Student: The target is an HTH cro/C1-type domain-containing protein from Blautia, possibly just one domain of it. Its sequence is: MNISDFPNNLRVLRTARGYTQAYMGHKLHIQRQSYCNYENGQRSPSLEITSSIAEILGVDLNTLITAKLPADVLTKEDLAVLEDYLSLPPKAQADIRLQIEQLKMNSAES

The starting binder is a nanobody: EVKLVESGGGLVQPGGSLRLSCAASGSTFRPLVMGWYRQTPGKQRDLVADIHVDGVAFYGDSVKGRFTISRDNTKNTVYLQMNSLKPEDTAVYYCYGESLTGTQYWGQGTQVTVSS

Here is the predicted structure of the unmutated complex.
Amino acid sequence: MNISDFPNNLRVLRTARGYTQAYMGHKLHIQRQSYCNYENGQRSPSLEITSSIAEILGVDLNTLITAKLPADVLTKEDLAVLEDYLSLPPKAQADIRLQIEQLKMNSAES
Amino acid sequence: EVKLVESGGGLVQPGGSLRLSCAASGSTFRPLVMGWYRQTPGKQRDLVADIHVDGVAFYGDSVKGRFTISRDNTKNTVYLQMNSLKPEDTAVYYCYGESLTGTQYWGQGTQVTVSS
Repeated sequence: MNISDFPNNLRVLRTARGYTQAYMGHKLHIQRQSYCNYENGQRSPSLEITSSIAEILGVDLNTLITAKLPADVLTKEDLAVLEDYLSLPPKAQADIRLQIEQLKMNSAES
Repeated sequence: EVKLVESGGGLVQPGGSLRLSCAASGSTFRPLVMGWYRQTPGKQRDLVADIHVDGVAFYGDSVKGRFTISRDNTKNTVYLQMNSLKPEDTAVYYCYGESLTGTQYWGQGTQVTVSS
């Protein structure tokens, strides 16, 4: 396994889940800065903490450790859209999801 | 561009209560996490409480049970109800926000002093 890929896998998977670094710290019962140091590569988590991270992110441990995720799989613009969406009330989120599905169906029929 | 503005600090006797407010401004700024840190002279800022946009809250051990954080997403405002205040709670309280990318935003701070 490649230790330089692991911090990037954390960041990519966490942001894709819509989780903040503070949220990860709270779920792991560690300080936010301690979690942040895993993502910037300044500290490696224990195997126990790594297993907990995999569970929180909803991926198997092997995927978390061995993946080679592109750093730009989510662009700055993608993340801004995701953050705006996550900040909306649940009903508004549902309305947006419905509209996205409608647009995808229209696109597929063209 | 992004401003966090605290209010509600002041001087209070031990056992008293205060309510802090913090509003985030910016046309589209809605931090996923908002909360408070506090700092005493010569020490690092410590997490007091934070709350996610979905309403899930976390508290530092020294304030759990005495402080309550809440959030009004329509006003982009976070509140800290501080009950049973102790002299050890004396500090500058900083509002903060955190984005999905990990960017942190900080207010100017408001002084809370608990003294007889």

Where does it sit?

Tutor: Numbering each chain sequentially, without an antibody scheme, it covers the target's Gly18 to Thr20 loop and the helical surfaces around Arg14, His26, Arg32 and Glu83. All structures and binding effects here are computational predictions, not measurements. Each mutant is compared with the parent, the best design so far.

Student: What do R30L and L100V do together?

Tutor: Predicted affinity is much lower. Binder Leu30 only grazes target Ser87, where arginine packs. Val100 keeps its backbone hydrogen bonds to target Arg14 and Glu83 but loses Tyr19 and Leu82 while gaining Leu79. The pose shifts, and either edit could be responsible.

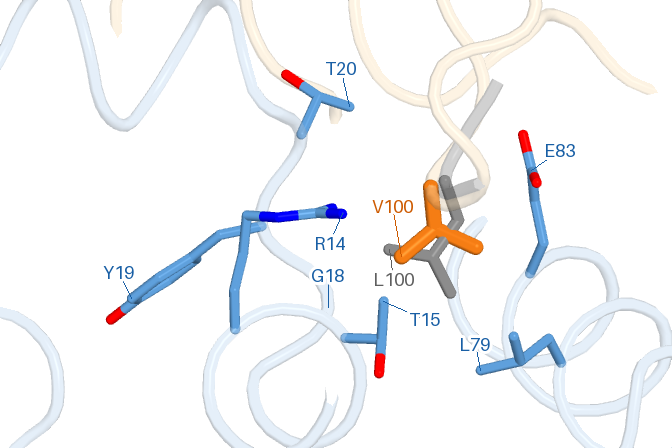
L100V near target Arg14, Tyr19 and Glu83, with the old side chain gray, the new one orange and target residues blue. Here and below, any dashes link polar atoms that lie close in one sampled model; the text goes by what most predictions agree on, which may be fewer bonds.

Student: And V33M with H52Y?

Tutor: The pair is predicted to be helpful and becomes the parent. In CDR1, the longer Met33 keeps target Thr20 and Ala22 and also reaches Tyr23. In CDR2, His52 has no steady contact, whereas Tyr52 packs against target Tyr23 and hydrogen-bonds to the Gly18 backbone. Binder Phe58 joins them on Tyr23, so better burial of that ring may explain the gain.

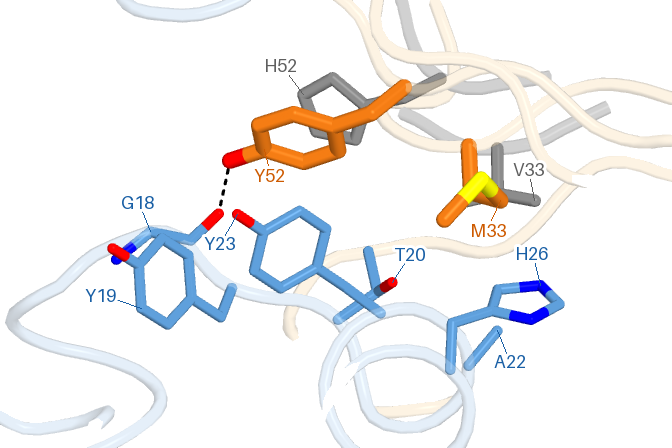
V33M and H52Y near target Gly18, Thr20, Ala22 and Tyr23.

Student: How about F58I, E98T and S99N?

Tutor: This mutant is expected to be a far weaker binder, with no reliable placement on the target. It gives up Phe58's ring against target Tyr23 and His26, and Glu98's salt bridge with target Arg32. Ser99 has little contact to lose, but the three effects cannot be separated.

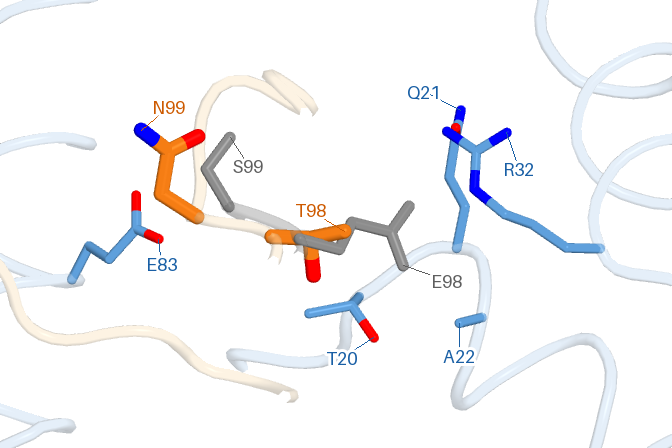
E98T and S99N overlaid on the parent's pose, near target Ala22, Arg32 and Glu83.

Student: What happens with T103P?

Tutor: Predicted affinity is higher, and the edit is carried forward. Neither side chain steadily touches the target, so contacts do not explain it. Proline restricts the backbone and might steady CDR3.

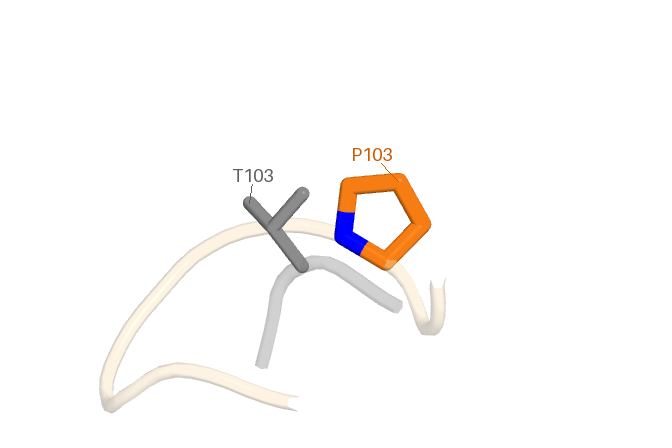
T103P, with no target residue close enough to draw.

Student: What about D50E plus F58G?

Tutor: They are predicted to be very harmful. In the parent, Asp50 hydrogen-bonds to target His26 while Phe58 packs on it. The longer Glu50 keeps the charge but loses the bond, and Gly58 has no side chain to cover His26 or Tyr23. Both CDR2 holds on His26 fade together.

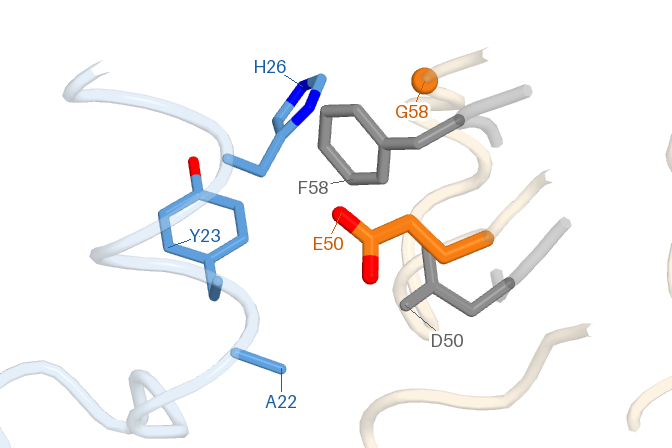
D50E and F58G near target Ala22, Tyr23 and His26.

Student: And R30L, D50E and Y52T?

Tutor: Predicted affinity falls sharply, and no dependable pose emerges. The edits disturb the residues contacting target Ser87, His26, Gly18 and Tyr23. Threonine is probably too short to replace Tyr52, though no single edit can be blamed.

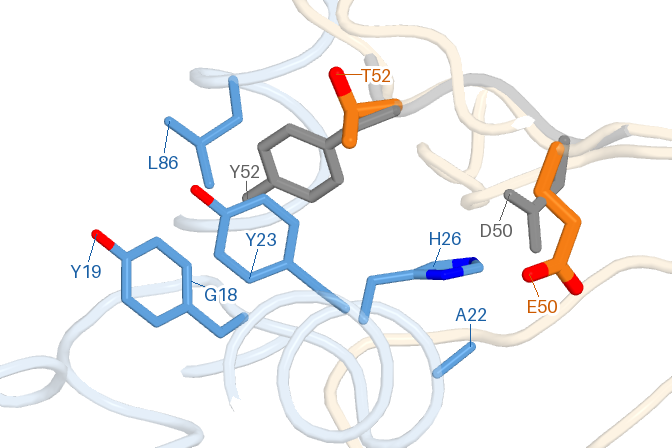
D50E and Y52T overlaid on the parent's pose, near target Gly18, Tyr23 and His26.

Student: How do L32Q, D50S and L100Y fare?

Tutor: A much weaker binder is expected, and its position is uncertain. Glutamine puts a polar group where Leu32 packs on target Thr20, Glu83 and Leu86. Serine removes the carboxylate facing His26, and tyrosine may crowd Leu100's niche. Any of these could contribute.

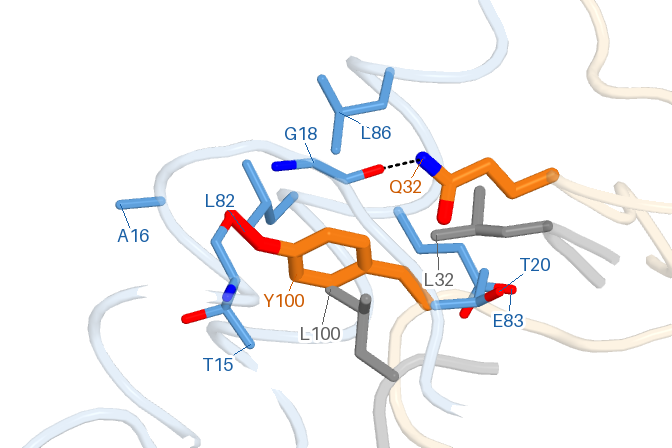
L100Y and L32Q near target Thr15, Gly18, Glu83 and Leu86.

Student: What do Y52H and S99T do?

Tutor: Together they are predicted to be harmful. His52 still meets target Tyr23 but loses the hydrogen bond to Gly18, while Thr99, like serine, only brushes Thr20 and Glu83. The smaller, more polar ring is the likelier cause, though it is not isolated.

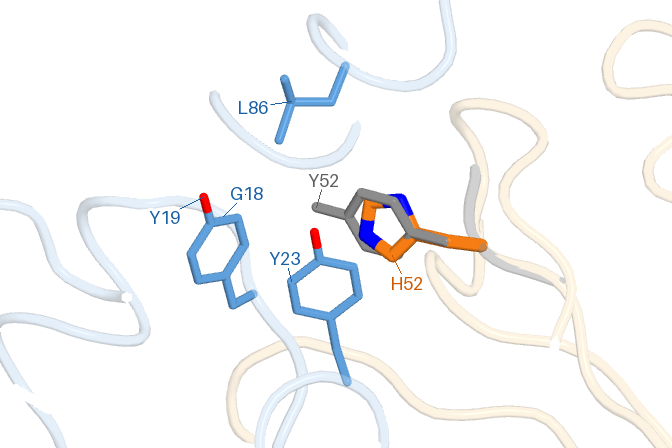
Y52H near target Gly18, Tyr19 and Tyr23.

Student: And M33L alone?

Tutor: Predicted affinity is lower. Leu33 keeps target Ala22 but loses Thr20 and Tyr23, and binder Leu32 also slips off Thr20. Branched leucine apparently lacks methionine's flexible reach.

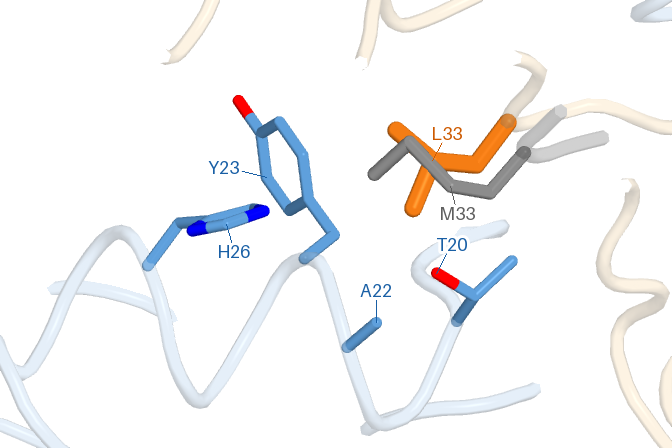
M33L near target Thr20, Ala22 and Tyr23.

Student: What about F58L?

Tutor: It is predicted to be strongly harmful. Leu58 touches target His26 but no longer Tyr23, and contacts with Thr15, Thr20 and Leu86 disappear elsewhere. Hydrophobicity alone seems insufficient here; a flat ring may seat CDR2 better.

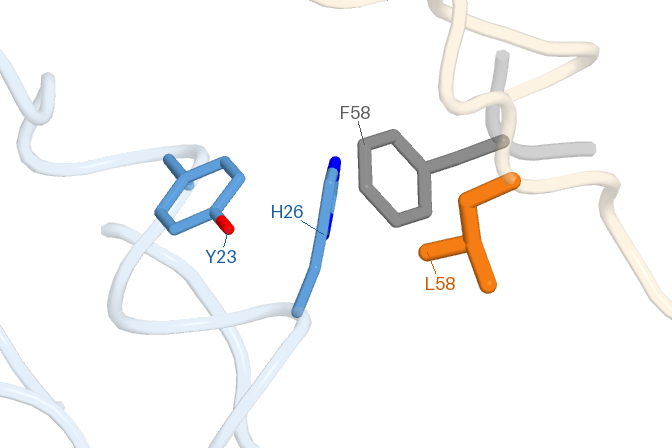
F58L near target Tyr23 and His26.

Student: Suppose M33L comes with V56T and S99T?

Tutor: That combination is predicted to be harmless, with no gain, so the parent stays. Leu33 again packs only on target Ala22, Thr56 makes no steady contact, and Thr99 stays peripheral. The added edits seem to offset leucine's cost, but the contacts do not show how.

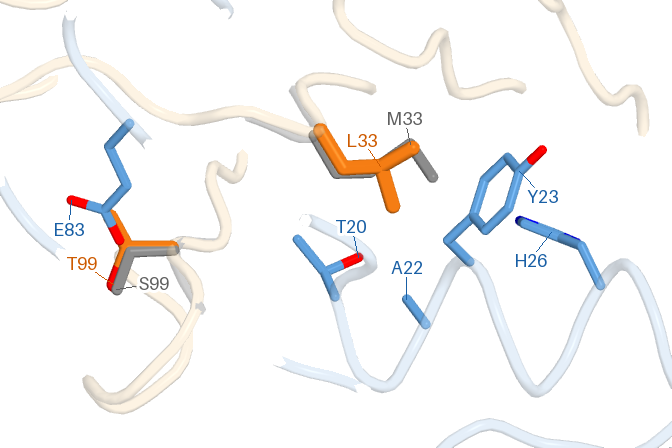
M33L and S99T near target Thr20, Ala22, Tyr23 and Glu83.

Student: What does E98K do?

Tutor: Predicted affinity is far lower, with no trustworthy pose. The parent's Glu98, in CDR3, forms a salt bridge with target Arg32 and hydrogen-bonds to Thr20 and the Ala22 backbone. Lysine cannot accept those bonds and would bring a positive charge toward arginine, a plausible reason for the drop.

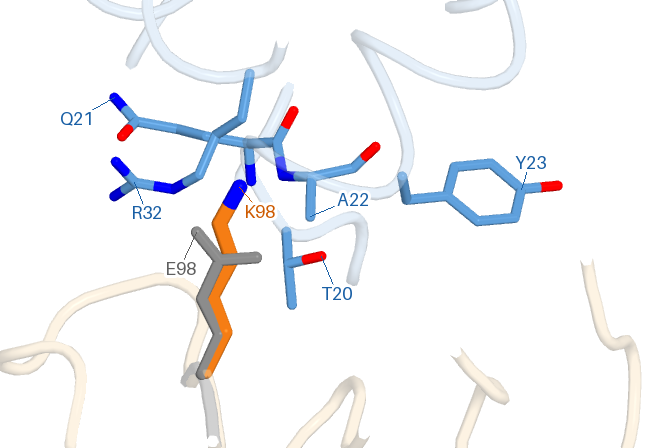
E98K overlaid on the parent's pose, near target Thr20, Ala22 and Arg32.

Student: And Y52F?

Tutor: Predicted affinity is essentially unchanged, and Tyr52 stays. Without the hydroxyl, Phe52 loses the bond to target Gly18 but packs on Tyr19 as well as Tyr23. That suggests the six-membered ring matters more than the hydrogen bond.

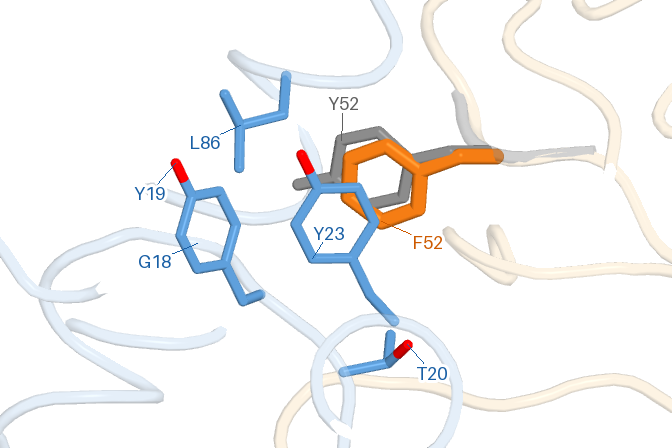
Y52F near target Gly18, Tyr19 and Tyr23.

Student: How does M33E fare?

Tutor: This mutant is expected to be a weaker binder. Glu33 keeps target Thr20, Ala22 and Tyr23 and even hydrogen-bonds to Thr20, but binder Glu98 loses its own bond to that threonine. The acids may compete, and partly burying a charge is costly.

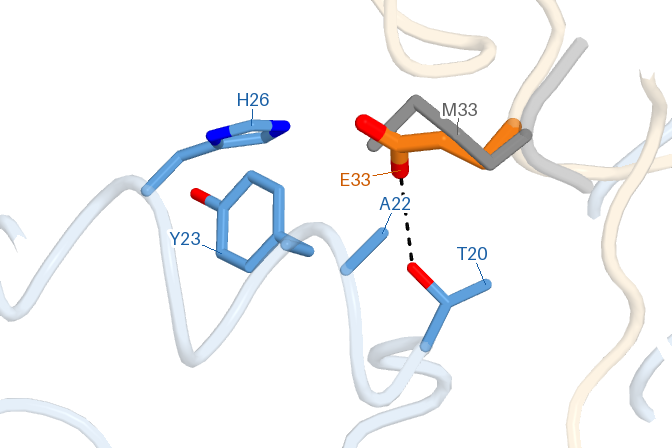
M33E near target Thr20, Ala22 and Tyr23.

Student: What about E98L with L100N?

Tutor: The pair is predicted to be severely harmful, leaving the pose unresolved. Leu98 cannot form a salt bridge with target Arg32, and polar Asn100 replaces a leucine nestled against Thr15, Tyr19 and Leu82. Both look like chemical mismatches, though their shares are unknown.

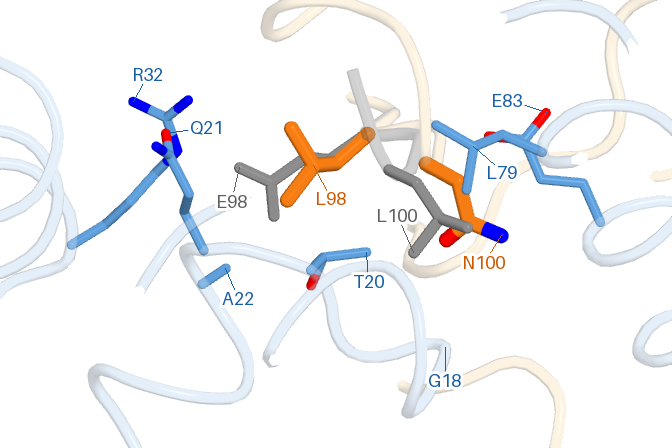
L100N and E98L overlaid on the parent's pose, near target Gly18, Arg32 and Glu83.

Student: And F58Y?

Tutor: It is predicted to be harmless but no improvement, so Phe58 remains. Tyr58 packs on target His26 and, like leucine, loses Tyr23. Since only leucine is costly, an aromatic ring against His26 seems to be what counts.

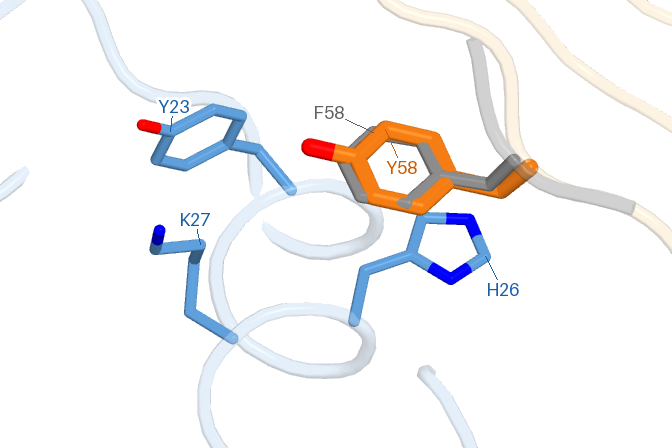
F58Y near target Tyr23, His26 and Lys27.

Student: What happens with L100F?

Tutor: A far weaker binder is expected. Phe100 keeps the backbone hydrogen bond to target Arg14 and gains Leu79, but loses the bond to Glu83 and the packing on Tyr19. The bulkier ring probably displaces the backbone in a niche that suits leucine's shape.

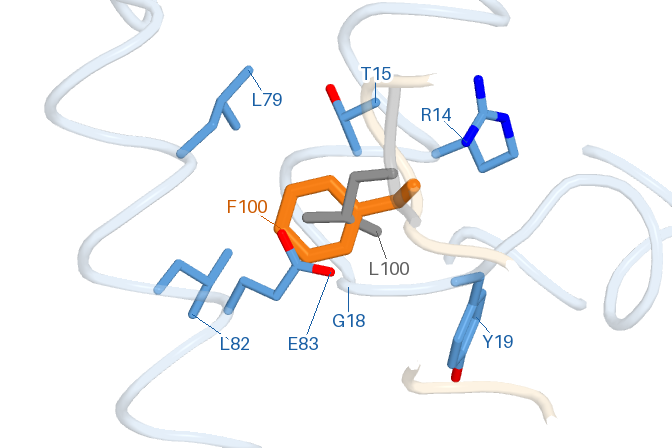
L100F near target Arg14, Tyr19, Leu79 and Glu83.

Student: How about L32S, F58S and E98G?

Tutor: Predicted affinity is much lower, and the nanobody has no convincing placement. Each CDR loses a substantial side chain: the leucine on target Leu86, the ring on His26 and the acid facing Arg32. Such small replacements probably leave gaps at all three sites.

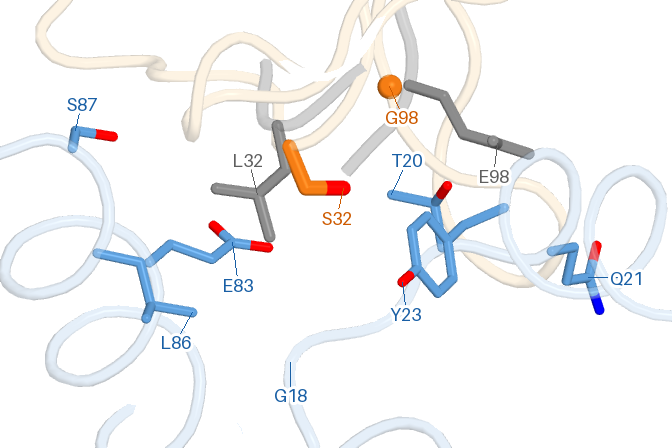
L32S and E98G overlaid on the parent's pose, near target Thr20, Glu83 and Leu86.

Student: And V56T, Y96D and S99N?

Tutor: These are predicted to be helpful, and all are kept. Asn99 packs on target Glu83, which serine only skims, and framework Leu47 now meets target His26, although Leu32 loses Thr20. Neither Thr56 nor Asp96 steadily touches the target, and the credit cannot be divided. Asn99's earlier appearance in a poor mutant may reflect the accompanying edits at 58 and 98.

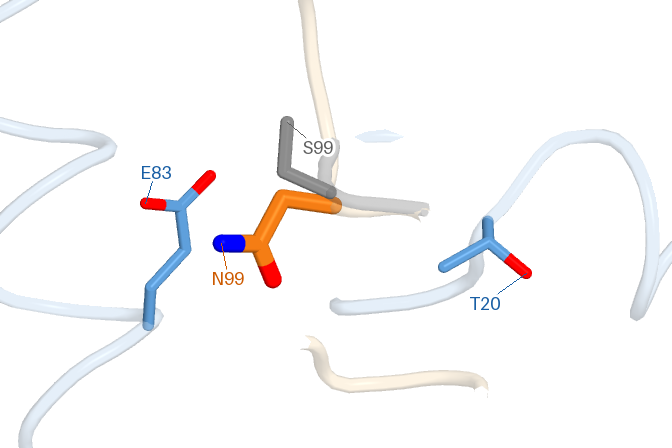
S99N near target Thr20 and Glu83.

Student: Which design comes out best overall?

Tutor: That one, carrying V33M, H52Y, V56T, Y96D, S99N and T103P. It has a confidently modelled interface and is expected to be a much stronger binder than the start: EVKLVESGGGLVQPGGSLRLSCAASGSTFRPLMMGWYRQTPGKQRDLVADIYVDGTAFYGDSVKGRFTISRDNTKNTVYLQMNSLKPEDTAVYYCDGENLTGPQYWGQGTQVTVSS

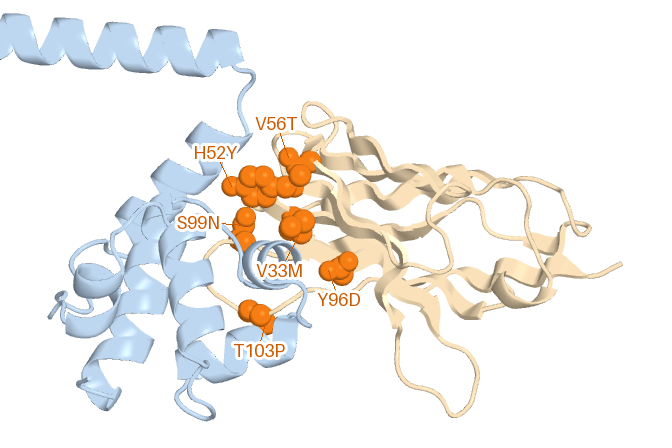
The final complex, with the target pale blue, the binder pale orange and side chains that differ from the start as orange spheres.

Student: So what does this target want from a binder?

Tutor: The predictions favor Glu98 facing target Arg32, and Leu100 fitted against target Thr15, Tyr19 and Leu82, with its backbone bonded to Arg14 and Glu83. Around target Tyr23 and His26, they favor flexible, uncharged Met33 and either phenylalanine or tyrosine at binder positions 52 and 58.

Binder Arg30, Leu32 and Asp50 look worth keeping, though they change only alongside other edits. Pro103 is favored without a steady target contact, and Thr56, Asp96 and Asn99 are favored as a set.

The predictions argue against a positive charge at 98, an acid at 33, a bulky ring at 100, and small or aliphatic side chains at 58.